# Nanobody changes against a Chryseobacterium ParB/Sulfiredoxin domain-containing protein

The starting design was a nanobody (VHH) modelled against a ParB/Sulfiredoxin domain-containing protein from Chryseobacterium. All structures and outcomes here were computed, and none was checked by experiment.

Target sequence: MKKTSSIFKKNPEKHDYPAAKDYLELIYDEQKTAGIIKKLTEATTIYKKCKDVFRASELPLLPRENKYVQEDLQKIKKEIKISPILLVRGNNKLIIADGYHRMCASYHLNEDLELPCRLV

Starting nanobody: QVQLQESGGGLVQPGGSLRLSCAASGRTISDAVASWFRQAPGKEREFVATALWSSSSTFYADSVQGRFTVSRDNAKNTVYLQMNSLKPEDTAVYYCAIKDLSGPSPDYDYWGQGTQVTVSS

Backbone model:
Amino acid sequence: MKKTSSIFKKNPEKHDYPAAKDYLELIYDEQKTAGIIKKLTEATTIYKKCKDVFRASELPLLPRENKYVQEDLQKIKKEIKISPILLVRGNNKLIIADGYHRMCASYHLNEDLELPCRLV
Amino acid sequence: QVQLQESGGGLVQPGGSLRLSCAASGRTISDAVASWFRQAPGKEREFVATALWSSSSTFYADSVQGRFTVSRDNAKNTVYLQMNSLKPEDTAVYYCAIKDLSGPSPDYDYWGQGTQVTVSS
């Protein structure tokens, strides 16, 4: 199993949810966003292939030189665990509500890795 | 600028063990991610195992989890794959590859030529 529990925390951190909220409010109104955040806090953490999340979200792979990708790679190298990915099903494509740079960092380690996610 | 040389392959009976080595020359690989891949005739190359830098983090394909152990000896600039409880399905050419995460490429930068592992009764 290419699961990444040695790299990732089991559960999201408290501060990950305000970050996801800030992003989702650009897409949805406040009431819908609050409902989504509540569902994310209650969801079970599951594993998804990094490359499948990229394909479903249609987001590009940021290069290794990206400042935030490098920060996440350095955390991983120092064995500091990073937070799971927060995902939301959008109308046309998957929305990465939090964790895009951590996803890019993980892909650069191995494209076949499975990442812990919460998906609502 | 890096050359990788695999060794340790051969013929072994089911249930047996082999230890593959991948010696790197030309530069130190301590800052690189190292992986093993394998390819059976008529099949696509598949991921087997990854060892991150000098950390304890390792990852395995489901088909080898619990049977194979990847490790590295940075002082010898060498990556290992300990293969236990071998099955006929493990028969393949095994390749090591390294990726320098400080460079721009998303792919593995260097590959070995491969070593044949045959598991046959």

Residues are numbered sequentially along each chain, not by an antibody scheme. In CDR1, D31 formed a salt bridge with target K77. In CDR2, L52 and W53 rested against target L109, while F59 lay on target T4, I7 and L113. CDR3 hydrogen-bonded to target R64 through its backbone, and framework Y60 paired with the backbone of the target's N-terminus.

## Trial 1: A32Y+S57N

Binder A32 had no stable target contact, and S57 only grazed target S6 and I7. Computed binding went up, and this became the parent sequence. N57 hydrogen-bonded to target S6, while Y32 made no lasting contact. The new bond may explain the gain, though neither change was tried alone.

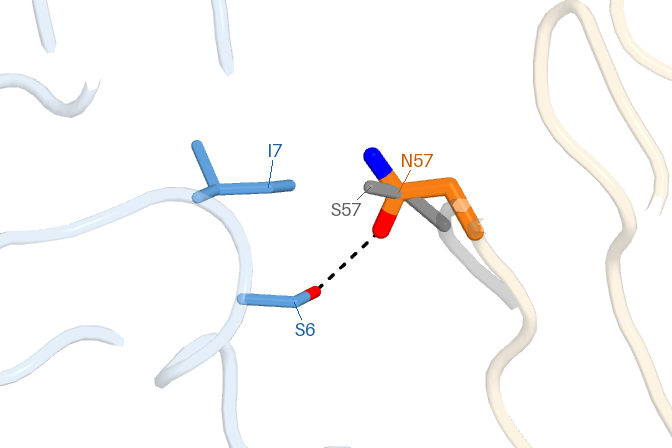
S57N beside target S6 and I7, with the old side chain gray, the new one orange and target residues blue. Here and below, any dashes link polar atoms that lie close in one sampled model; a bond that most other predictions lack is treated as absent in the text.

## Trial 2: L52T+P104L

Binder L52 rested on target L109, and P104 brushed target R64 and E65. The pair was predicted to weaken binding and was dropped. T52 scarcely reached target L109, while L104 met target E65. Reduced hydrophobic cover of L109 plausibly outweighed the contacts gained.

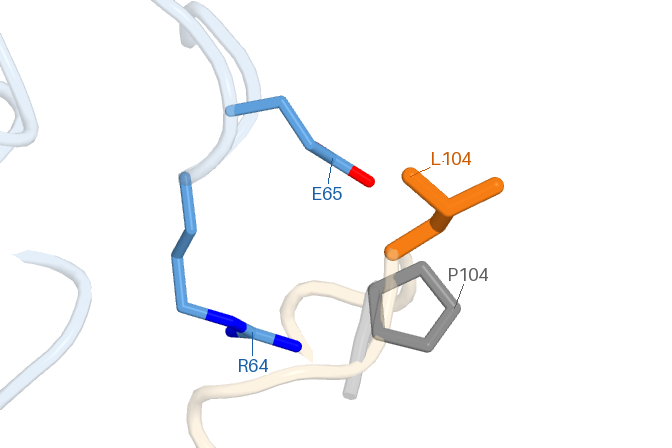
P104L with target R64 and E65.

## Trial 3: S56E+P104K

Binder S56 hydrogen-bonded to target E79, and P104 lay at the edge of target R64 and E65. These changes were predicted to be neutral, so the parent sequence stayed. E56 lost the hydrogen bond, and K104 leaned on target E65. Proline seemed dispensable at 104, pointing to L52T as the likelier cost in trial 2.

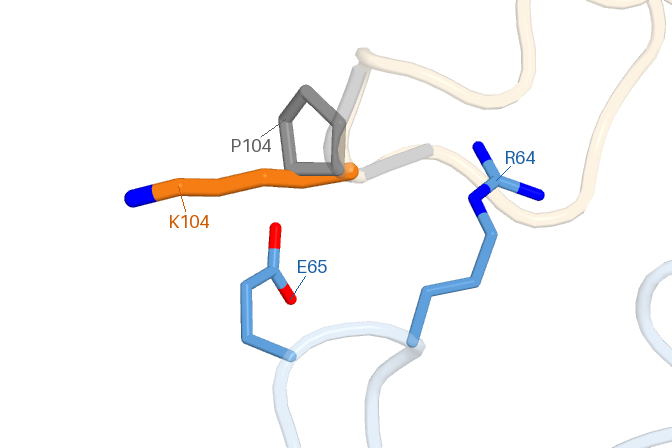
P104K with target R64 and E65.

## Trial 4: S56G+L101Y

Binder S56 bonded to target E79. L101 sat against target R64 and L109, with a backbone hydrogen bond to R64. The variant was a far poorer predicted binder and was discarded. It could not be placed reliably on the target. Tyrosine may have been too bulky for the leucine's site, although glycine could also have loosened CDR2.

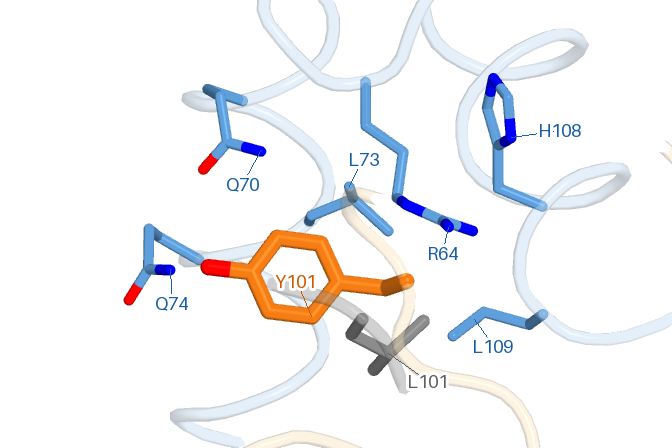
L101Y laid onto the parent sequence's pose, among target R64, Q70, L73, Q74, H108 and L109.

## Trial 5: F59T+Y108L

Binder F59 spread across target K2, K3, T4, I7 and L113, whereas Y108 only skimmed target L109 and N110. Computed binding fell sharply, and neither change was kept. No dependable complex emerged. Losing F59 was the likelier cause, since a small, polar threonine cannot cover the surface an aromatic ring does.

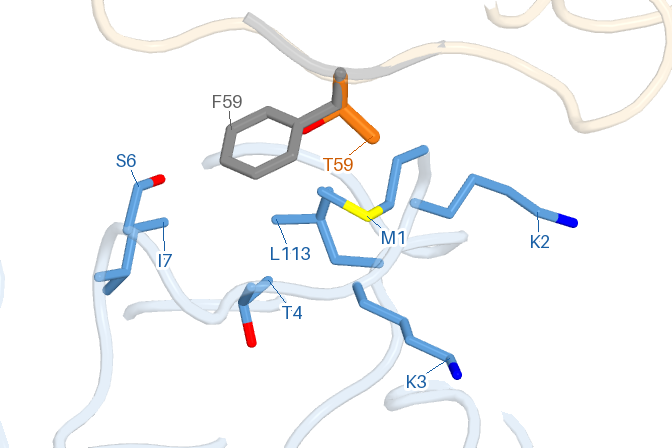
F59T overlaid on the parent sequence's pose, near target K2, K3, T4, I7 and L113.

## Trial 6: W53I+N57F

Binder W53 lay against target I76, K77 and L109, and N57 bonded to target S6. The pair was expected to make little difference and was not adopted. The nanobody shifted: I53 lost steady contact, while F57 settled on target I7, L109 and L113. The new ring may have compensated for the missing tryptophan.

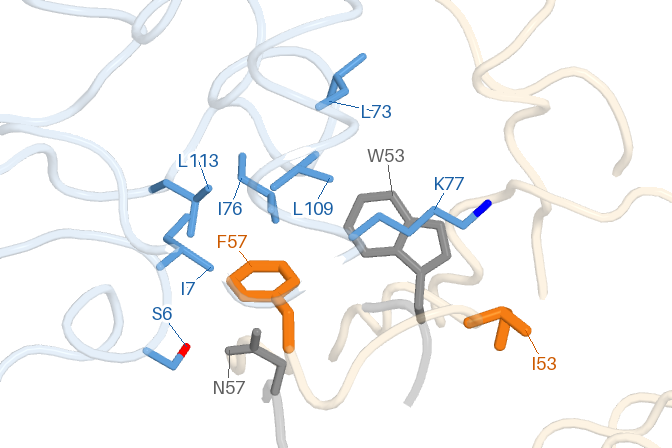
W53I+N57F with target S6, I7, I76, K77, L109 and L113.

## Trial 7: T50N+P106A

Binder T50 hydrogen-bonded to target N110, and P106 touched target L61. Computed binding held about level, leaving the parent sequence in place. N50 kept the N110 bond and added one to the backbone of target L109, while A106 only brushed target R64. The polar gain and packing loss may have cancelled.

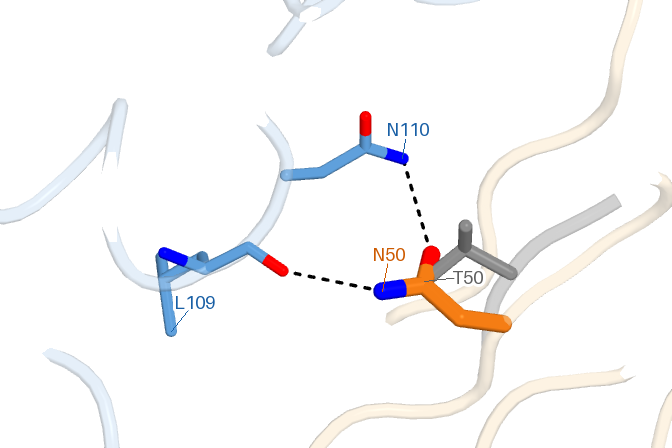
T50N with target L109 and N110.

## Trial 8: S54L+N57E

Binder S54 made glancing contact with target E79, and N57 bonded to target S6. The combination was predicted to be strongly deleterious and was rejected. No trustworthy binding geometry was found. Possibly glutamate put a charge too close to hydrophobic target I7, since uncharged serine, asparagine and phenylalanine had all been accommodated at 57. L54 might also have crowded target E79.

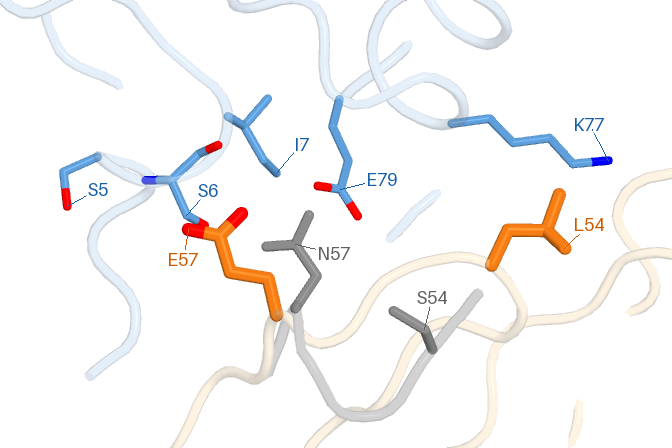
S54L+N57E laid onto the parent sequence's pose, with target S5, S6, I7, K77 and E79.

## Trial 9: A34M+S102F

Neither A34 in CDR1 nor S102 in CDR3 had a persistent target contact. The variant was a better predicted binder and became the parent sequence. F102 lay along a target helix, against Q70, L73, Q74 and K77, while M34 stayed out of the interface. The ring probably helped by covering the leucine and the aliphatic parts of its polar neighbours, though a contribution from M34 could not be excluded.

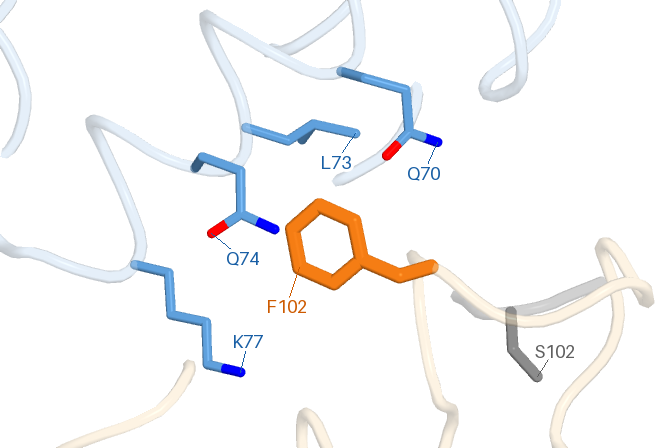
S102F with target Q70, L73, Q74 and K77.

## Trial 10: K99I+P106I

In the new parent sequence, K99 only grazed target H108, as P106 did target R64. The predicted effect was neutral, and the changes were left behind. Both isoleucines made marginal contact with target R64, suggesting that extra hydrophobicity offered little without a surface to bury.

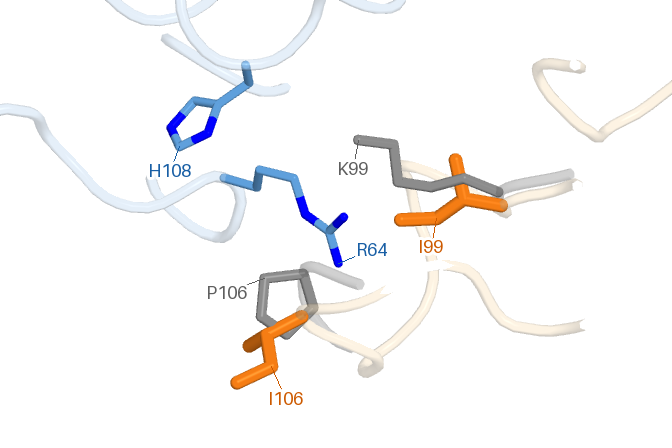
K99I+P106I with target R64 and H108.

## Trial 11: S55G+D107T+D109L

Binder S55, D107 and D109 all lacked stable target contacts. Together the changes were predicted to strengthen binding, and all were carried forward. The new residues made no steady contacts either, so direct interactions did not explain the gain. Elsewhere, binder F47 met target N110, N57 met target I7, and K99 regained a hydrogen bond to the backbone of target H108. Altered loop shape or reduced negative charge may have been responsible.

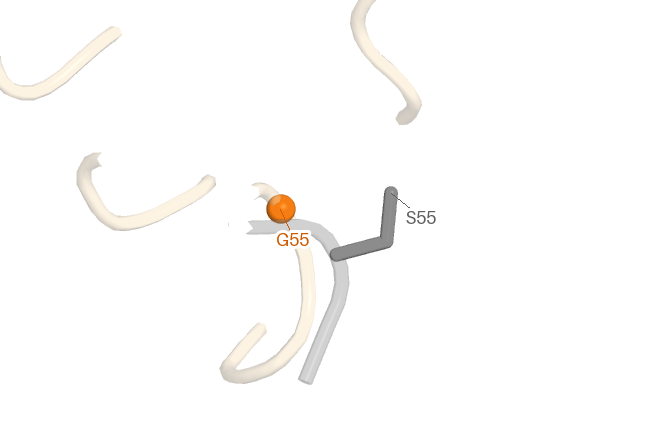
S55G, with no target residue near enough to draw.

## Trial 12: L101Q+G103E+S105A

Binder L101 nestled against target L73, H108 and L109, and its backbone bonded to target R64 and Q70. The backbones of G103 and S105 also bonded to target R64. Computed binding went down, and the parent sequence was retained.

Q101 bonded to the backbone of target H108 but no longer packed against it or L73. E103 kept its bond, A105 switched to target E65, and binder K99 lost its bonds to the target backbone. A polar residue at 101 was probably a poor substitute for leucine's packing.

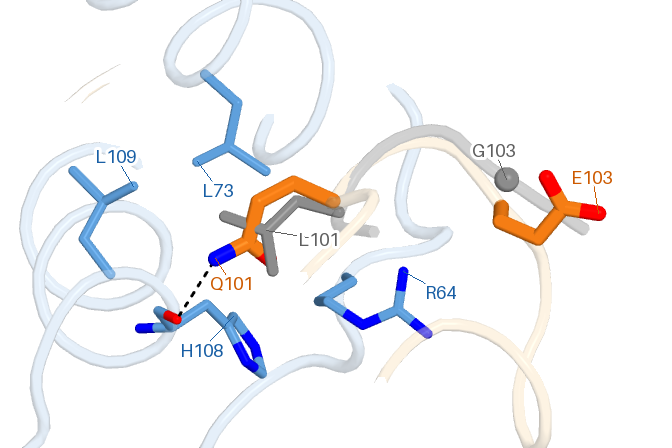
L101Q+G103E with target R64, L73, H108 and L109.

## Trial 13: V33S+L101G+G103I

Binder V33 skimmed target L109, L101 covered target L73, H108 and L109, and the G103 backbone bonded to target R64. This set was expected to hurt binding severely and was dropped. The modelled complex was too uncertain to interpret. Removing the leucine likely left a gap, and a branched residue at 103 may have strained the loop.

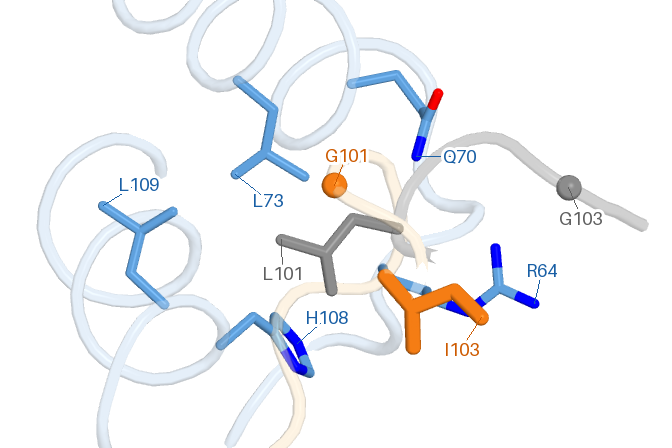
L101G+G103I overlaid on the parent sequence's pose, with target R64, Q70, L73, H108 and L109.

## Trial 14: S30N+W53F+F102T

Binder S30 brushed target K77, W53 contacted target I76, K77 and L109, and F102 spanned target Q70, L73, Q74 and K77. A poorer predicted binder resulted, and it was set aside. N30 had no stable contact, and F53 kept the tryptophan's partners. T102 hydrogen-bonded to target K77 but lost Q70. The smaller side chains at 53 and 102 probably buried less surface.

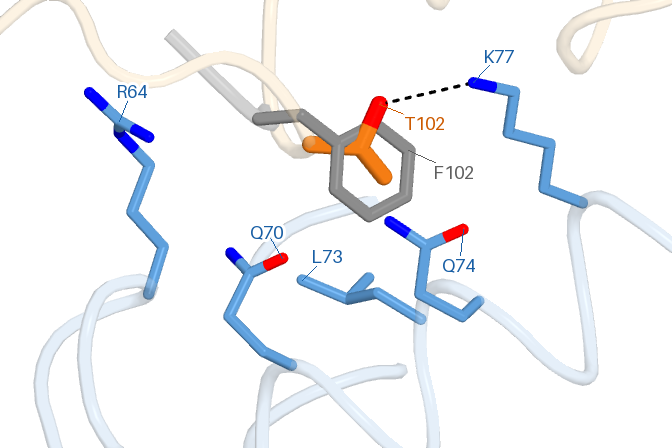
F102T with target R64, Q70, L73, Q74 and K77.

## Trial 15: L52F+W53Y+D100N

Binder L52 and W53 shared target L109, with W53 also reaching target I76 and K77. D100 hardly met target R64. The changes were predicted to be deleterious and were not kept. F52 extended to target L113, Y53 lost target I76, and N100 remained peripheral. Binder F59 also left target I7, and F102 left target Q70, suggesting that the new rings disturbed the wider fit.

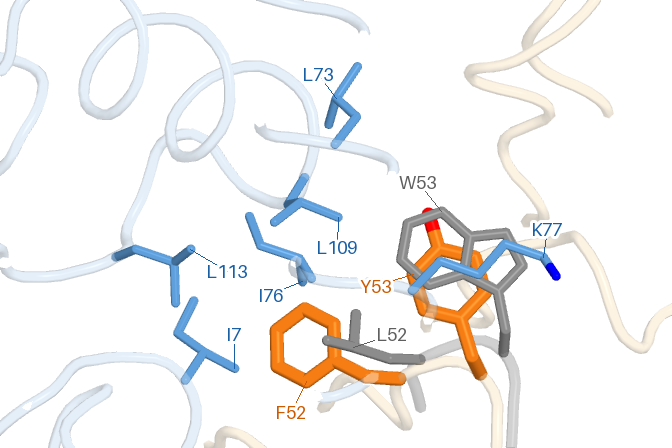
L52F+W53Y with target I7, L73, I76, K77, L109 and L113.

## Final design and what the predictions favored

The best design came from trial 11 and carried A32Y+A34M+S55G+S57N+S102F+D107T+D109L. It was a far better predicted binder than the start, with a confidently modelled interface.

Final nanobody: QVQLQESGGGLVQPGGSLRLSCAASGRTISDYVMSWFRQAPGKEREFVATALWSGSNTFYADSVQGRFTVSRDNAKNTVYLQMNSLKPEDTAVYYCAIKDLFGPSPTYLYWGQGTQVTVSS

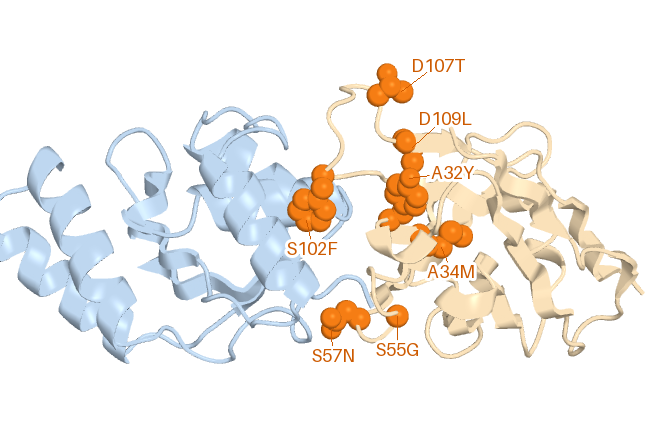
The final complex, with the target pale blue, the binder pale orange and side chains that differ from the start as orange spheres.

The predictions favored well-fitted hydrophobic cover of the target helices around L73 and L109. On the binder, that meant leucine at 52 and 101, tryptophan at 53 and phenylalanine at 102, with another phenylalanine at 59 covering target T4, I7 and L113. Polar contacts surrounded this core: D31 with target K77, N57 with target S6, and the CDR3 backbone with target R64.

Because changes always came in groups, preferences at single positions remain inferences. The predictions argued against bulkier, smaller or polar replacements for binder L101, against threonine at 52, 59 or 102, and against glutamate at 57 combined with leucine at 54. They generally favored preserving nonpolar packing over trading it for extra hydrogen bonds.